# Shaping a nanobody against LinC

The target is the bacterial protein LinC, or a portion of it: MPAYVASKHGVAGLTRAAAMEYAQWGIRVNAVCPGFIRTPMVDLMIREEPQIEPQLAARYPLGRIGNPEEVAEAVVWLCSEAASFVTGHTLVIDGGRTAG

The starting binder is a 125-residue nanobody: QVQLVESGGGSVQAGGSLRLSCVASGDTFSVKSVGWFRQAPGKEREGVAALIIRKGKAYYADSVKGRFTVSLDNAKNTVYLQMNSLKPEDTALYYCAASDLSVNFLGYDELVDYWGQGTQVTVSA

Predicted starting complex, target first:
Amino acid sequence: MPAYVASKHGVAGLTRAAAMEYAQWGIRVNAVCPGFIRTPMVDLMIREEPQIEPQLAARYPLGRIGNPEEVAEAVVWLCSEAASFVTGHTLVIDGGRTAG
Amino acid sequence: QVQLVESGGGSVQAGGSLRLSCVASGDTFSVKSVGWFRQAPGKEREGVAALIIRKGKAYYADSVKGRFTVSLDNAKNTVYLQMNSLKPEDTALYYCAASDLSVNFLGYDELVDYWGQGTQVTVSA
Repeated sequence: MPAYVASKHGVAGLTRAAAMEYAQWGIRVNAVCPGFIRTPMVDLMIREEPQIEPQLAARYPLGRIGNPEEVAEAVVWLCSEAASFVTGHTLVIDGGRTAG
Repeated sequence: QVQLVESGGGSVQAGGSLRLSCVASGDTFSVKSVGWFRQAPGKEREGVAALIIRKGKAYYADSVKGRFTVSLDNAKNTVYLQMNSLKPEDTALYYCAASDLSVNFLGYDELVDYWGQGTQVTVSA
């Protein structure tokens, strides 16, 4: 996990730095960190090895992997006026996988 | 609970060969897939080769097909990457990878459960 953790920390650091610099111009900067998402390619992977689906699901406290629409809704919200006081944030959308 | 230690990296001229080794230790009975990723300076880490142990099925990135071979010696708990016809663009830090899932994890580094520390491969023109 060192490389994965380093990548996440890098995005978080850039997000915070950019948010602080651009706030004076009213520009908000946020990031999302999704977990494993059910895409057509993932569906194909599961068809080849059906046993991985319950194993993947078990890795998430919510008992499933995410749907693309769930990530999209979070992005839309972060970009909307409803999130006008949110900047410098890295939003984790991973069904609780990294909460521990 | 699984540790992966790579070796065999080094410098070689274009057209040459290298064999990387990765010794697995700990609770290795859980491991269902093994493989290799690489990261060149300034680039995203990318999958190179994966082997689904139960099926004996290997998968390769297009850029290395026909030149690289992944294999496993179960008796030694050692994963190998034979790299032939090396090119300067193969220069990277190579990471051993393993998963408790029986899956082709190329392109899905979040499915990798255990990572090695990496071994440097440098290919000069």

The site on LinC combines a hydrophobic surface (Phe36, Met41, Val42, Met45, Ile52, Leu56) with polar residues (Glu48, Glu49, Gln51, Gln55, Arg59). Phe36 and Glu49 lie in loops, the rest in helices. The nanobody's CDR3 loop covers much of the hydrophobic surface and pairs with LinC Arg59, while CDR2 forms salt bridges with LinC Glu49.

All structures and binding effects here are computed, not measured. Each round mutates the incumbent, the best design so far, and is compared with it. Residues belong to the binder unless marked as LinC's, and numbering is sequential along each chain, not by an antibody scheme.

## CDR3 and its CDR2 neighbors

Round 1. Glu110 and Leu111 rest against LinC Phe36, Leu111 also meets LinC Met45, and Asp113 forms a salt bridge with LinC Arg59. What does E110W/L111V/D113W do?

Result: Predicted affinity decreases, and the binder has no reliable placement. Losing the salt bridge or shortening the leucine could each be responsible.

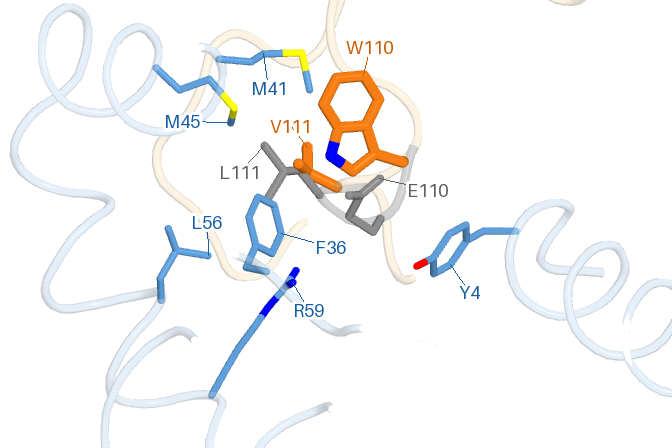
E110W/L111V near LinC Phe36 and Met45, with old side chains gray, new ones orange and target residues blue. Dashes in these pictures mark polar contacts in a single prediction; the text goes by what most predictions agree on, which may be fewer bonds.

Round 2. Ser102 grazes LinC Glu49 and Ile52, while Tyr108 covers LinC Phe36, Val42 and Met45. How does S102Y/Y108L/D113Y fare, with Asp113 again replaced?

Result: Computed binding goes down sharply, with no dependable pose. The ring at 108 and the charge at 113 disappear together, so their effects cannot be separated.

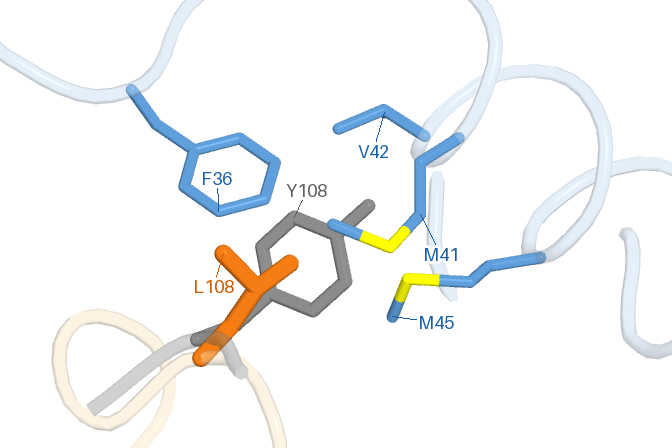
Y108L beside LinC Phe36, Met41, Val42 and Met45.

Round 3. Phe29 in CDR1 has no steady contact, Arg54 in CDR2 pairs with LinC Glu49, and Ser102 barely reaches the target. What follows from F29S/R54K/S102G?

Result: The combination is predicted to be neutral and is not kept. Lys54 makes no lasting contact, Gly102 grazes the surface as serine did, and Leu101 leaves LinC Leu56. The Arg54 salt bridge seems dispensable, perhaps because Lys55 still pairs with the same glutamate.

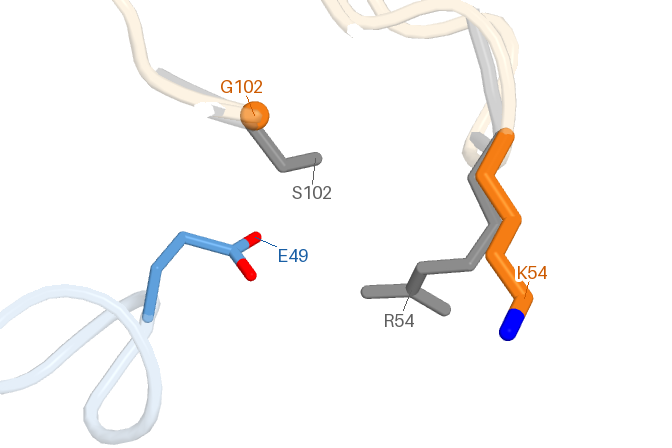
S102G/R54K near LinC Glu49.

Round 4. Lys55 and Asp113 form salt bridges with LinC Glu49 and Arg59 respectively, and Tyr108 lies on the hydrophobic patch. What about K55R/Y108H/D113E?

Result: This set is expected to reduce affinity, and its pose is uncertain. Both charges survive, but their altered reach, or a more polar ring at 108, may fit less well.

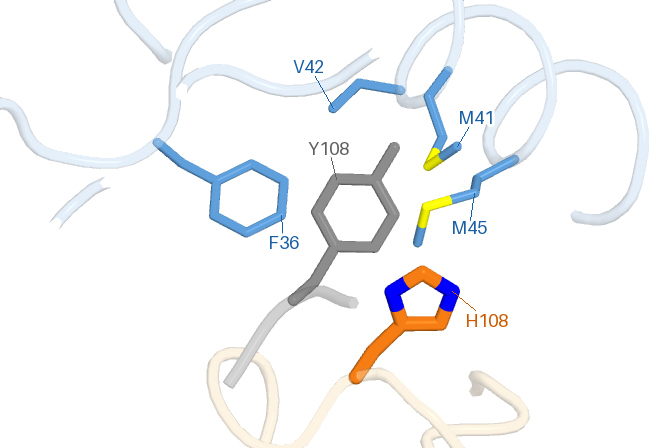
Y108H beside LinC Phe36, Met41, Val42 and Met45.

Round 5. Leu101 nestles against LinC Gln55, Leu56 and Arg59. What happens when it changes along with lightly engaged Ser102 and patch-covering Tyr108, in L101Y/S102E/Y108V?

Result: Predicted affinity falls, without a trustworthy pose. Possible causes include crowding at 101, an acid near LinC Glu49, and poorer coverage by valine.

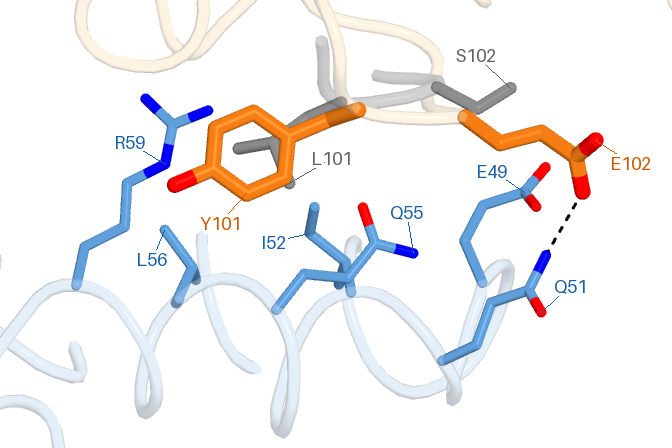
L101Y/S102E near LinC Glu49, Gln55, Leu56 and Arg59.

Round 6. Ser102 only brushes LinC Glu49 and Ile52, and Gly107 has no steady partner. What is the effect of S102T/G107H?

Result: Predicted affinity increases, making this the incumbent. Thr102 hydrogen-bonds to LinC Gln55 through both backbone and side chain, while His107 has no stable contact. Threonine's branch may help orient its hydroxyl, though neither mutation is tested alone.

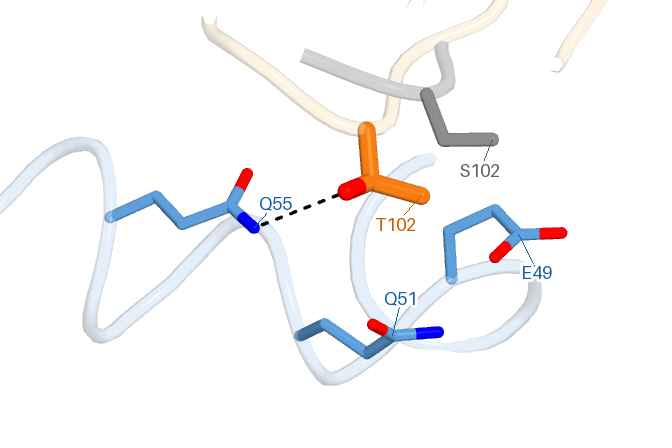
S102T with LinC Glu49, Gln51 and Gln55.

Round 7. Arg54 now merely skims LinC Gln51, Tyr108 still covers LinC Phe36, Val42 and Met45, and Asp109 has no steady contact. Where does R54K/Y108F/D109P lead?

Result: The set is predicted to be beneficial, and all three mutations are carried forward. Phe108 keeps tyrosine's partners and adds LinC Met41, which His107 now touches too. Asn104 gains a hydrogen bond to LinC Glu48 as Tyr59 loses one, and Lys54 and Pro109 stay clear of the target. Dropping the hydroxyl plausibly suits this greasy patch, and proline may stiffen the loop.

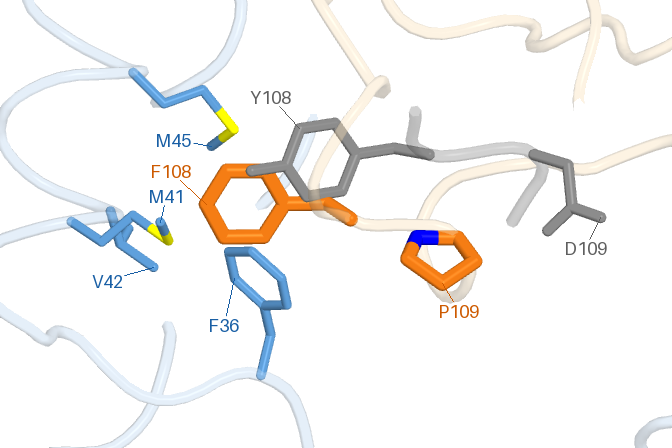
Y108F/D109P near LinC Phe36, Met41, Val42 and Met45.

## The hydrophobic face around LinC Met45

Round 8. Phe108 and Leu111 share LinC Phe36 and Met45, with Phe108 extending to LinC Met41 and Val42. How does the patch respond to F108M/L111Y?

Result: A large drop in affinity is predicted, and no convincing pose emerges. Moving the ring from 108 to 111 may spoil the fit, suggesting that shape matters as well as hydrophobicity.

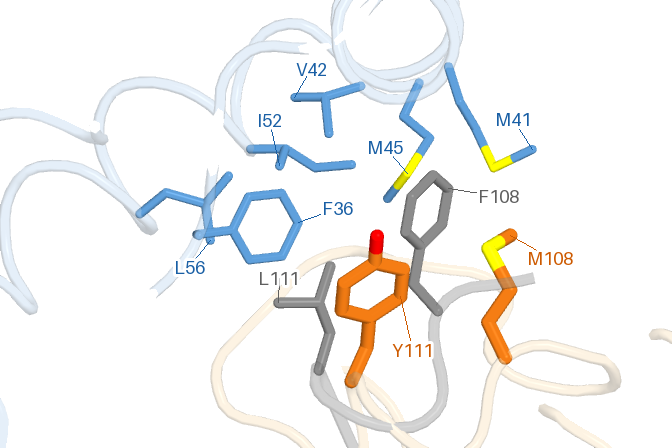
L111Y/F108M near LinC Phe36, Met41, Val42 and Met45.

Round 9. The binder's Ile52 leans on LinC Glu49, Leu101 on LinC Ile52, Gln55 and Arg59, and Leu111 on LinC Phe36 and Met45. What comes of I52L/L101P/L111V?

Result: These mutations are predicted to be strongly deleterious, leaving the placement unresolved. Proline restricts the backbone and valine has less reach, so either could undo the packing.

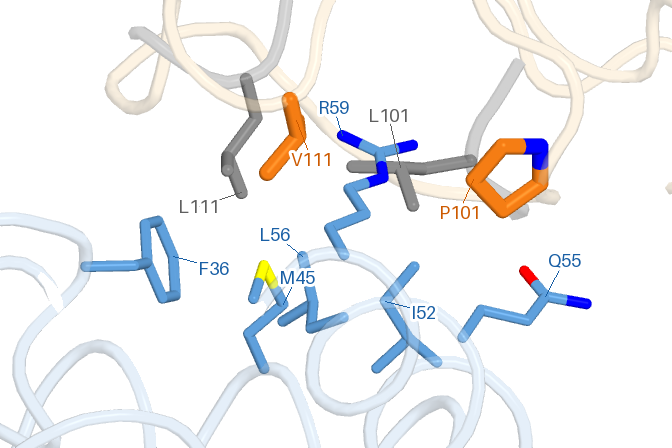
L101P/L111V near LinC Phe36, Met45, Ile52, Gln55, Leu56 and Arg59.

Round 10. Val103 in CDR3 sits against LinC Met45 and Ile52. What does removing its side chain with V103G do?

Result: Computed binding goes up, and this becomes the incumbent. Gly103 only skims LinC Glu49 and Ile52, while Tyr59 settles against LinC Glu48. The contacts alone hardly explain the gain, but glycine may let the loop sit more comfortably.

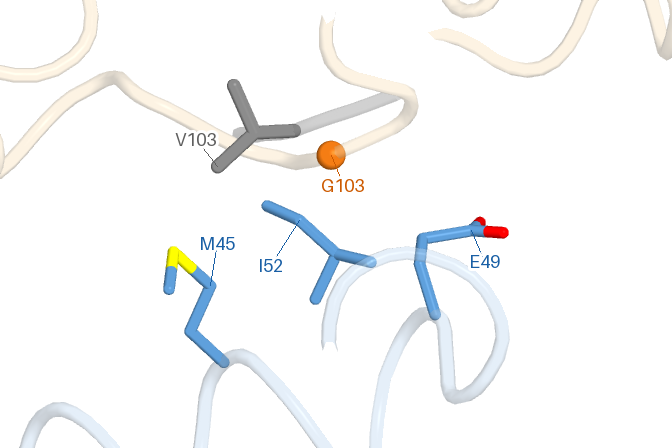
V103G with LinC Met45, Glu49 and Ile52.

Round 11. Thr102 touches LinC Gln51 and hydrogen-bonds to LinC Gln55, His107 meets LinC Met41, and Phe108 spans the patch. How does T102G/H107D/F108Y compare?

Result: Predicted affinity decreases greatly. Gly102 makes backbone hydrogen bonds to both glutamines but has no hydroxyl to offer. Neither Asp107 nor Tyr108 engages LinC Met41, and Tyr59 and Asn104 lose their packing and hydrogen bond, respectively, with LinC Glu48. Added polarity beside the methionine may be part of the cost.

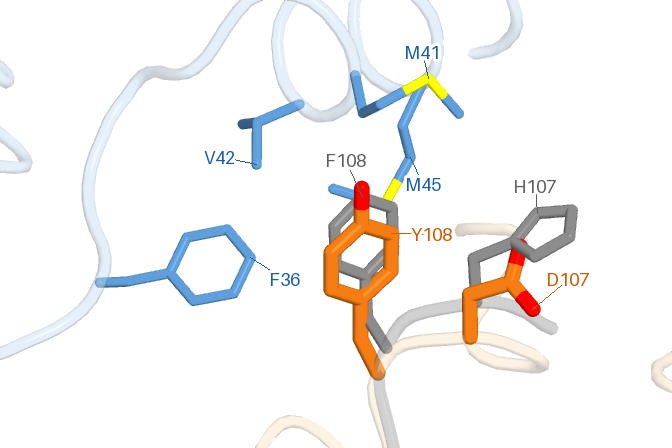
F108Y/H107D beside LinC Phe36, Met41, Val42 and Met45.

## The stretch from LinC Glu48 to Arg59

Round 12. Tyr59 in CDR2 lies against LinC Glu48 and hydrogen-bonds to LinC Glu49. What is the effect of Y59F?

Result: Computed binding is essentially unchanged, and tyrosine stays. Phe59 lacks the hydrogen bond and only brushes LinC Glu48, so that bond appears to contribute little.

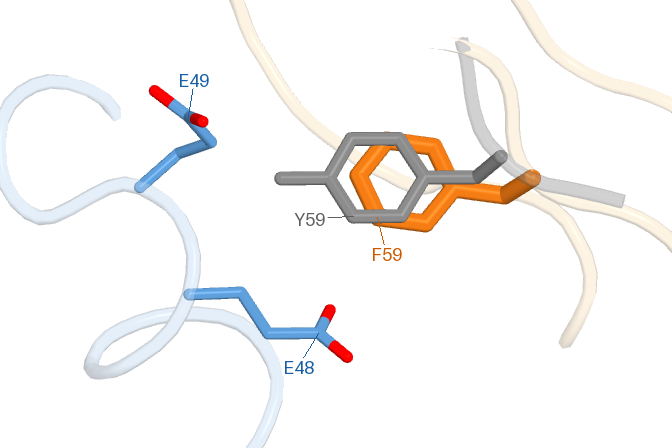
Y59F with LinC Glu48 and Glu49.

Round 13. Leu101 fits among LinC Ile52, Gln55, Leu56 and Arg59. What happens with the larger side chain of L101F?

Result: This mutation alone is expected to reduce affinity greatly. Phe101 contacts LinC Met45, Ile52 and Leu56, abandoning LinC Gln55 and Arg59. Asp100 gains a salt bridge to LinC Arg59, among other new contacts, but the binder's Ile52 and Tyr59 lose their hold on the glutamates. The ring probably forces a rearrangement that reaches CDR2.

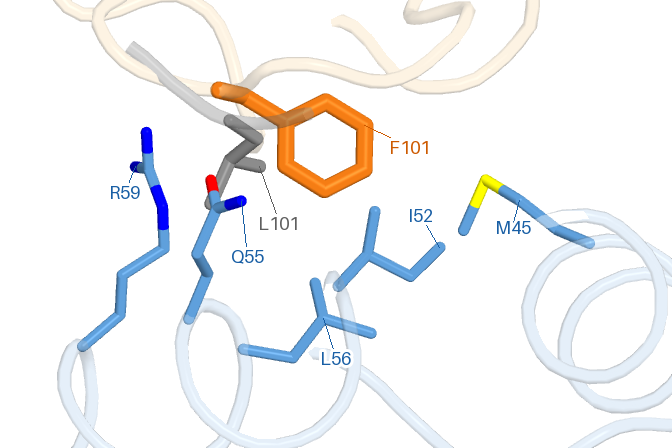
L101F among LinC Met45, Ile52, Gln55, Leu56 and Arg59.

Round 14. The binder's Ile52 touches LinC Glu49, and Thr102 hydrogen-bonds to LinC Gln55. What should we expect from I52F/T102V?

Result: Computed binding falls steeply. The pose shifts, and Val102 meets LinC Ile52 without threonine's hydrogen bonds. Phe52 still touches LinC Glu49 and the Gly103 backbone gains a bond to it, but Lys55 and Tyr59 lose theirs. The missing hydroxyl, the bulkier ring or both may displace the binder.

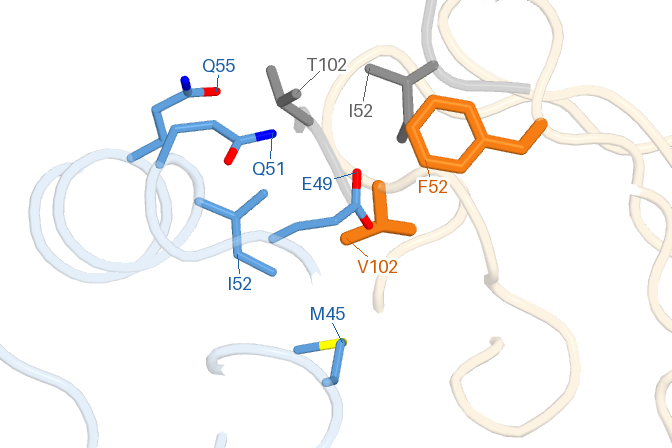
T102V/I52F near LinC Glu49, Gln51, Ile52 and Gln55.

Round 15. Leu101 has both nonpolar neighbors, LinC Ile52 and Leu56, and polar ones, LinC Gln55 and Arg59. How does L101Q fare?

Result: The mutation is predicted to be highly deleterious, and the binder cannot be placed with confidence. Taken with L101F, this suggests that the position needs both leucine's shape and its nonpolar character.

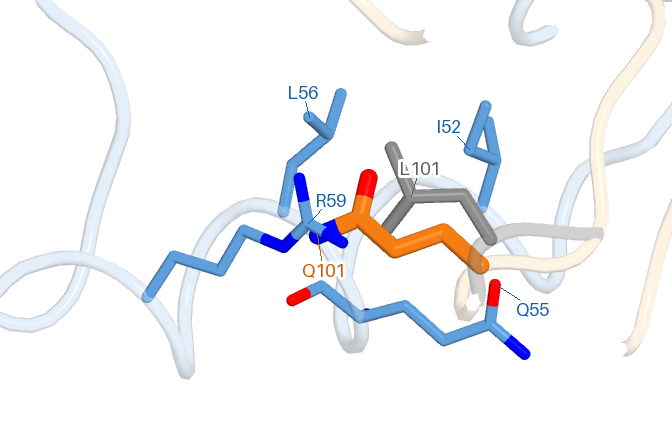
L101Q overlaid on the incumbent's pose, with LinC Ile52, Gln55, Leu56 and Arg59.

## The CDR3 loop and the glutamate edge

Round 16. Gly103 grazes LinC Glu49 and Ile52, while Phe108 covers LinC Phe36, Met41, Val42 and Met45. What does restoring the starting residues with G103V/F108Y do?

Result: Predicted affinity drops substantially. Val103 regains LinC Met45 and Ile52, but Tyr108 misses LinC Met41, Leu101 leaves LinC Ile52, and Tyr59 and Asn104 lose their hydrogen bonds to the glutamates. Round 10 implicates the valine, and the tyrosine may add to the loss.

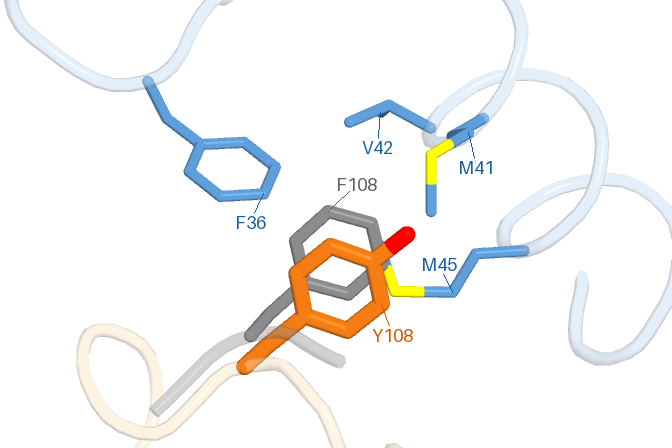
F108Y beside LinC Phe36, Met41, Val42 and Met45.

Round 17. Lys57 in CDR2 brushes LinC Glu49, Asn104 hydrogen-bonds to LinC Glu48, and Asp113 pairs with LinC Arg59. What about K57N/N104Y/D113W?

Result: Computed binding goes far down, and no credible pose is found. Bulky rings replace small polar partners of charged residues, a plausible cause, though no mutation is isolated.

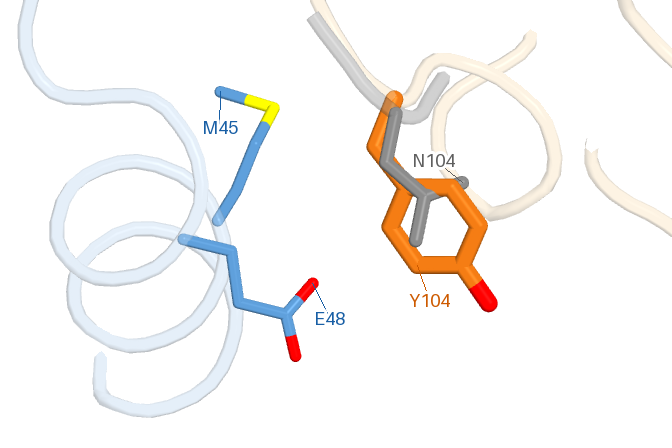
N104Y near LinC Met45 and Glu48.

Round 18. The binder's Ile52 touches LinC Glu49, Tyr59 engages both glutamates, and Val112 has no steady contact. How does I52L/Y59V/V112M turn out?

Result: The combination is expected to reduce affinity markedly. Leu52 keeps its contact, but Val59 and Met112 make no lasting ones. Phe105 and Leu111 gain hydrophobic contacts, while Thr102 loses its side-chain bond to LinC Gln55 and Asn104 its bond to LinC Glu48. Since Y59F is tolerated, the ring at 59 may matter more than the hydroxyl.

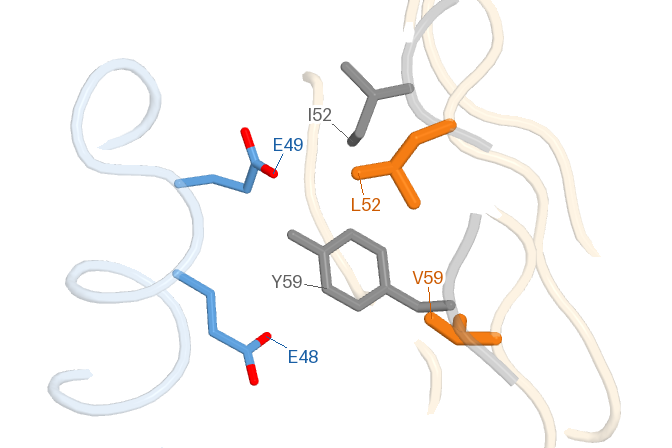
Y59V/I52L with LinC Glu48 and Glu49.

## What LinC wants from a binder

The best design comes from round 10 and carries R54K/S102T/V103G/G107H/Y108F/D109P. Its predicted binding is far better than the starting design's, although the modelled interface is only moderately certain.

Its sequence is: QVQLVESGGGSVQAGGSLRLSCVASGDTFSVKSVGWFRQAPGKEREGVAALIIKKGKAYYADSVKGRFTVSLDNAKNTVYLQMNSLKPEDTALYYCAASDLTGNFLHFPELVDYWGQGTQVTVSA

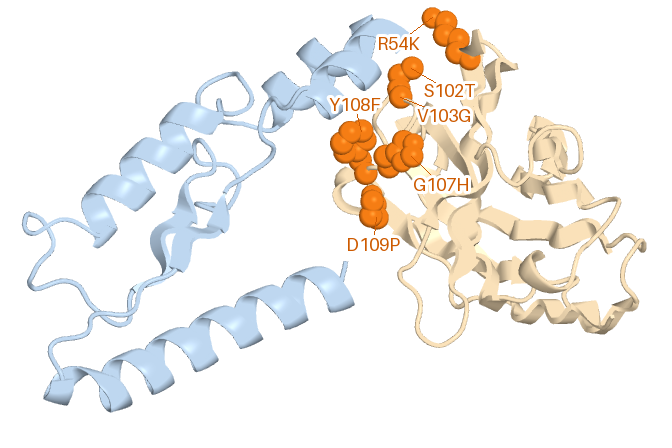
The whole final complex, with LinC pale blue, the binder pale orange and side chains that differ from the start shown as orange spheres.

The predictions favor well-fitted nonpolar side chains on the hydrophobic face: Leu101 against LinC Ile52 and Leu56, and Phe108 with Leu111 over the patch around LinC Phe36 and Met45. His107 and Glu110 border that patch. Glycine is preferred to valine at 103, even though valine packs more closely against the target.

Around this core, the favored design places Thr102 at LinC Gln55, Asn104 at LinC Glu48, Lys55 at LinC Glu49 and Asp113 at LinC Arg59. The binder's Ile52 and a ring at 59 lie along the glutamates, while Arg54 and the Tyr59 hydroxyl appear optional.

The clearest things to avoid are an aromatic or polar replacement for Leu101 and a return to valine at 103. The predictions also disfavor losing the ring at 108, the hydroxyl at 102, the leucine at 111 or the aspartate at 113, although that evidence comes from combined mutations.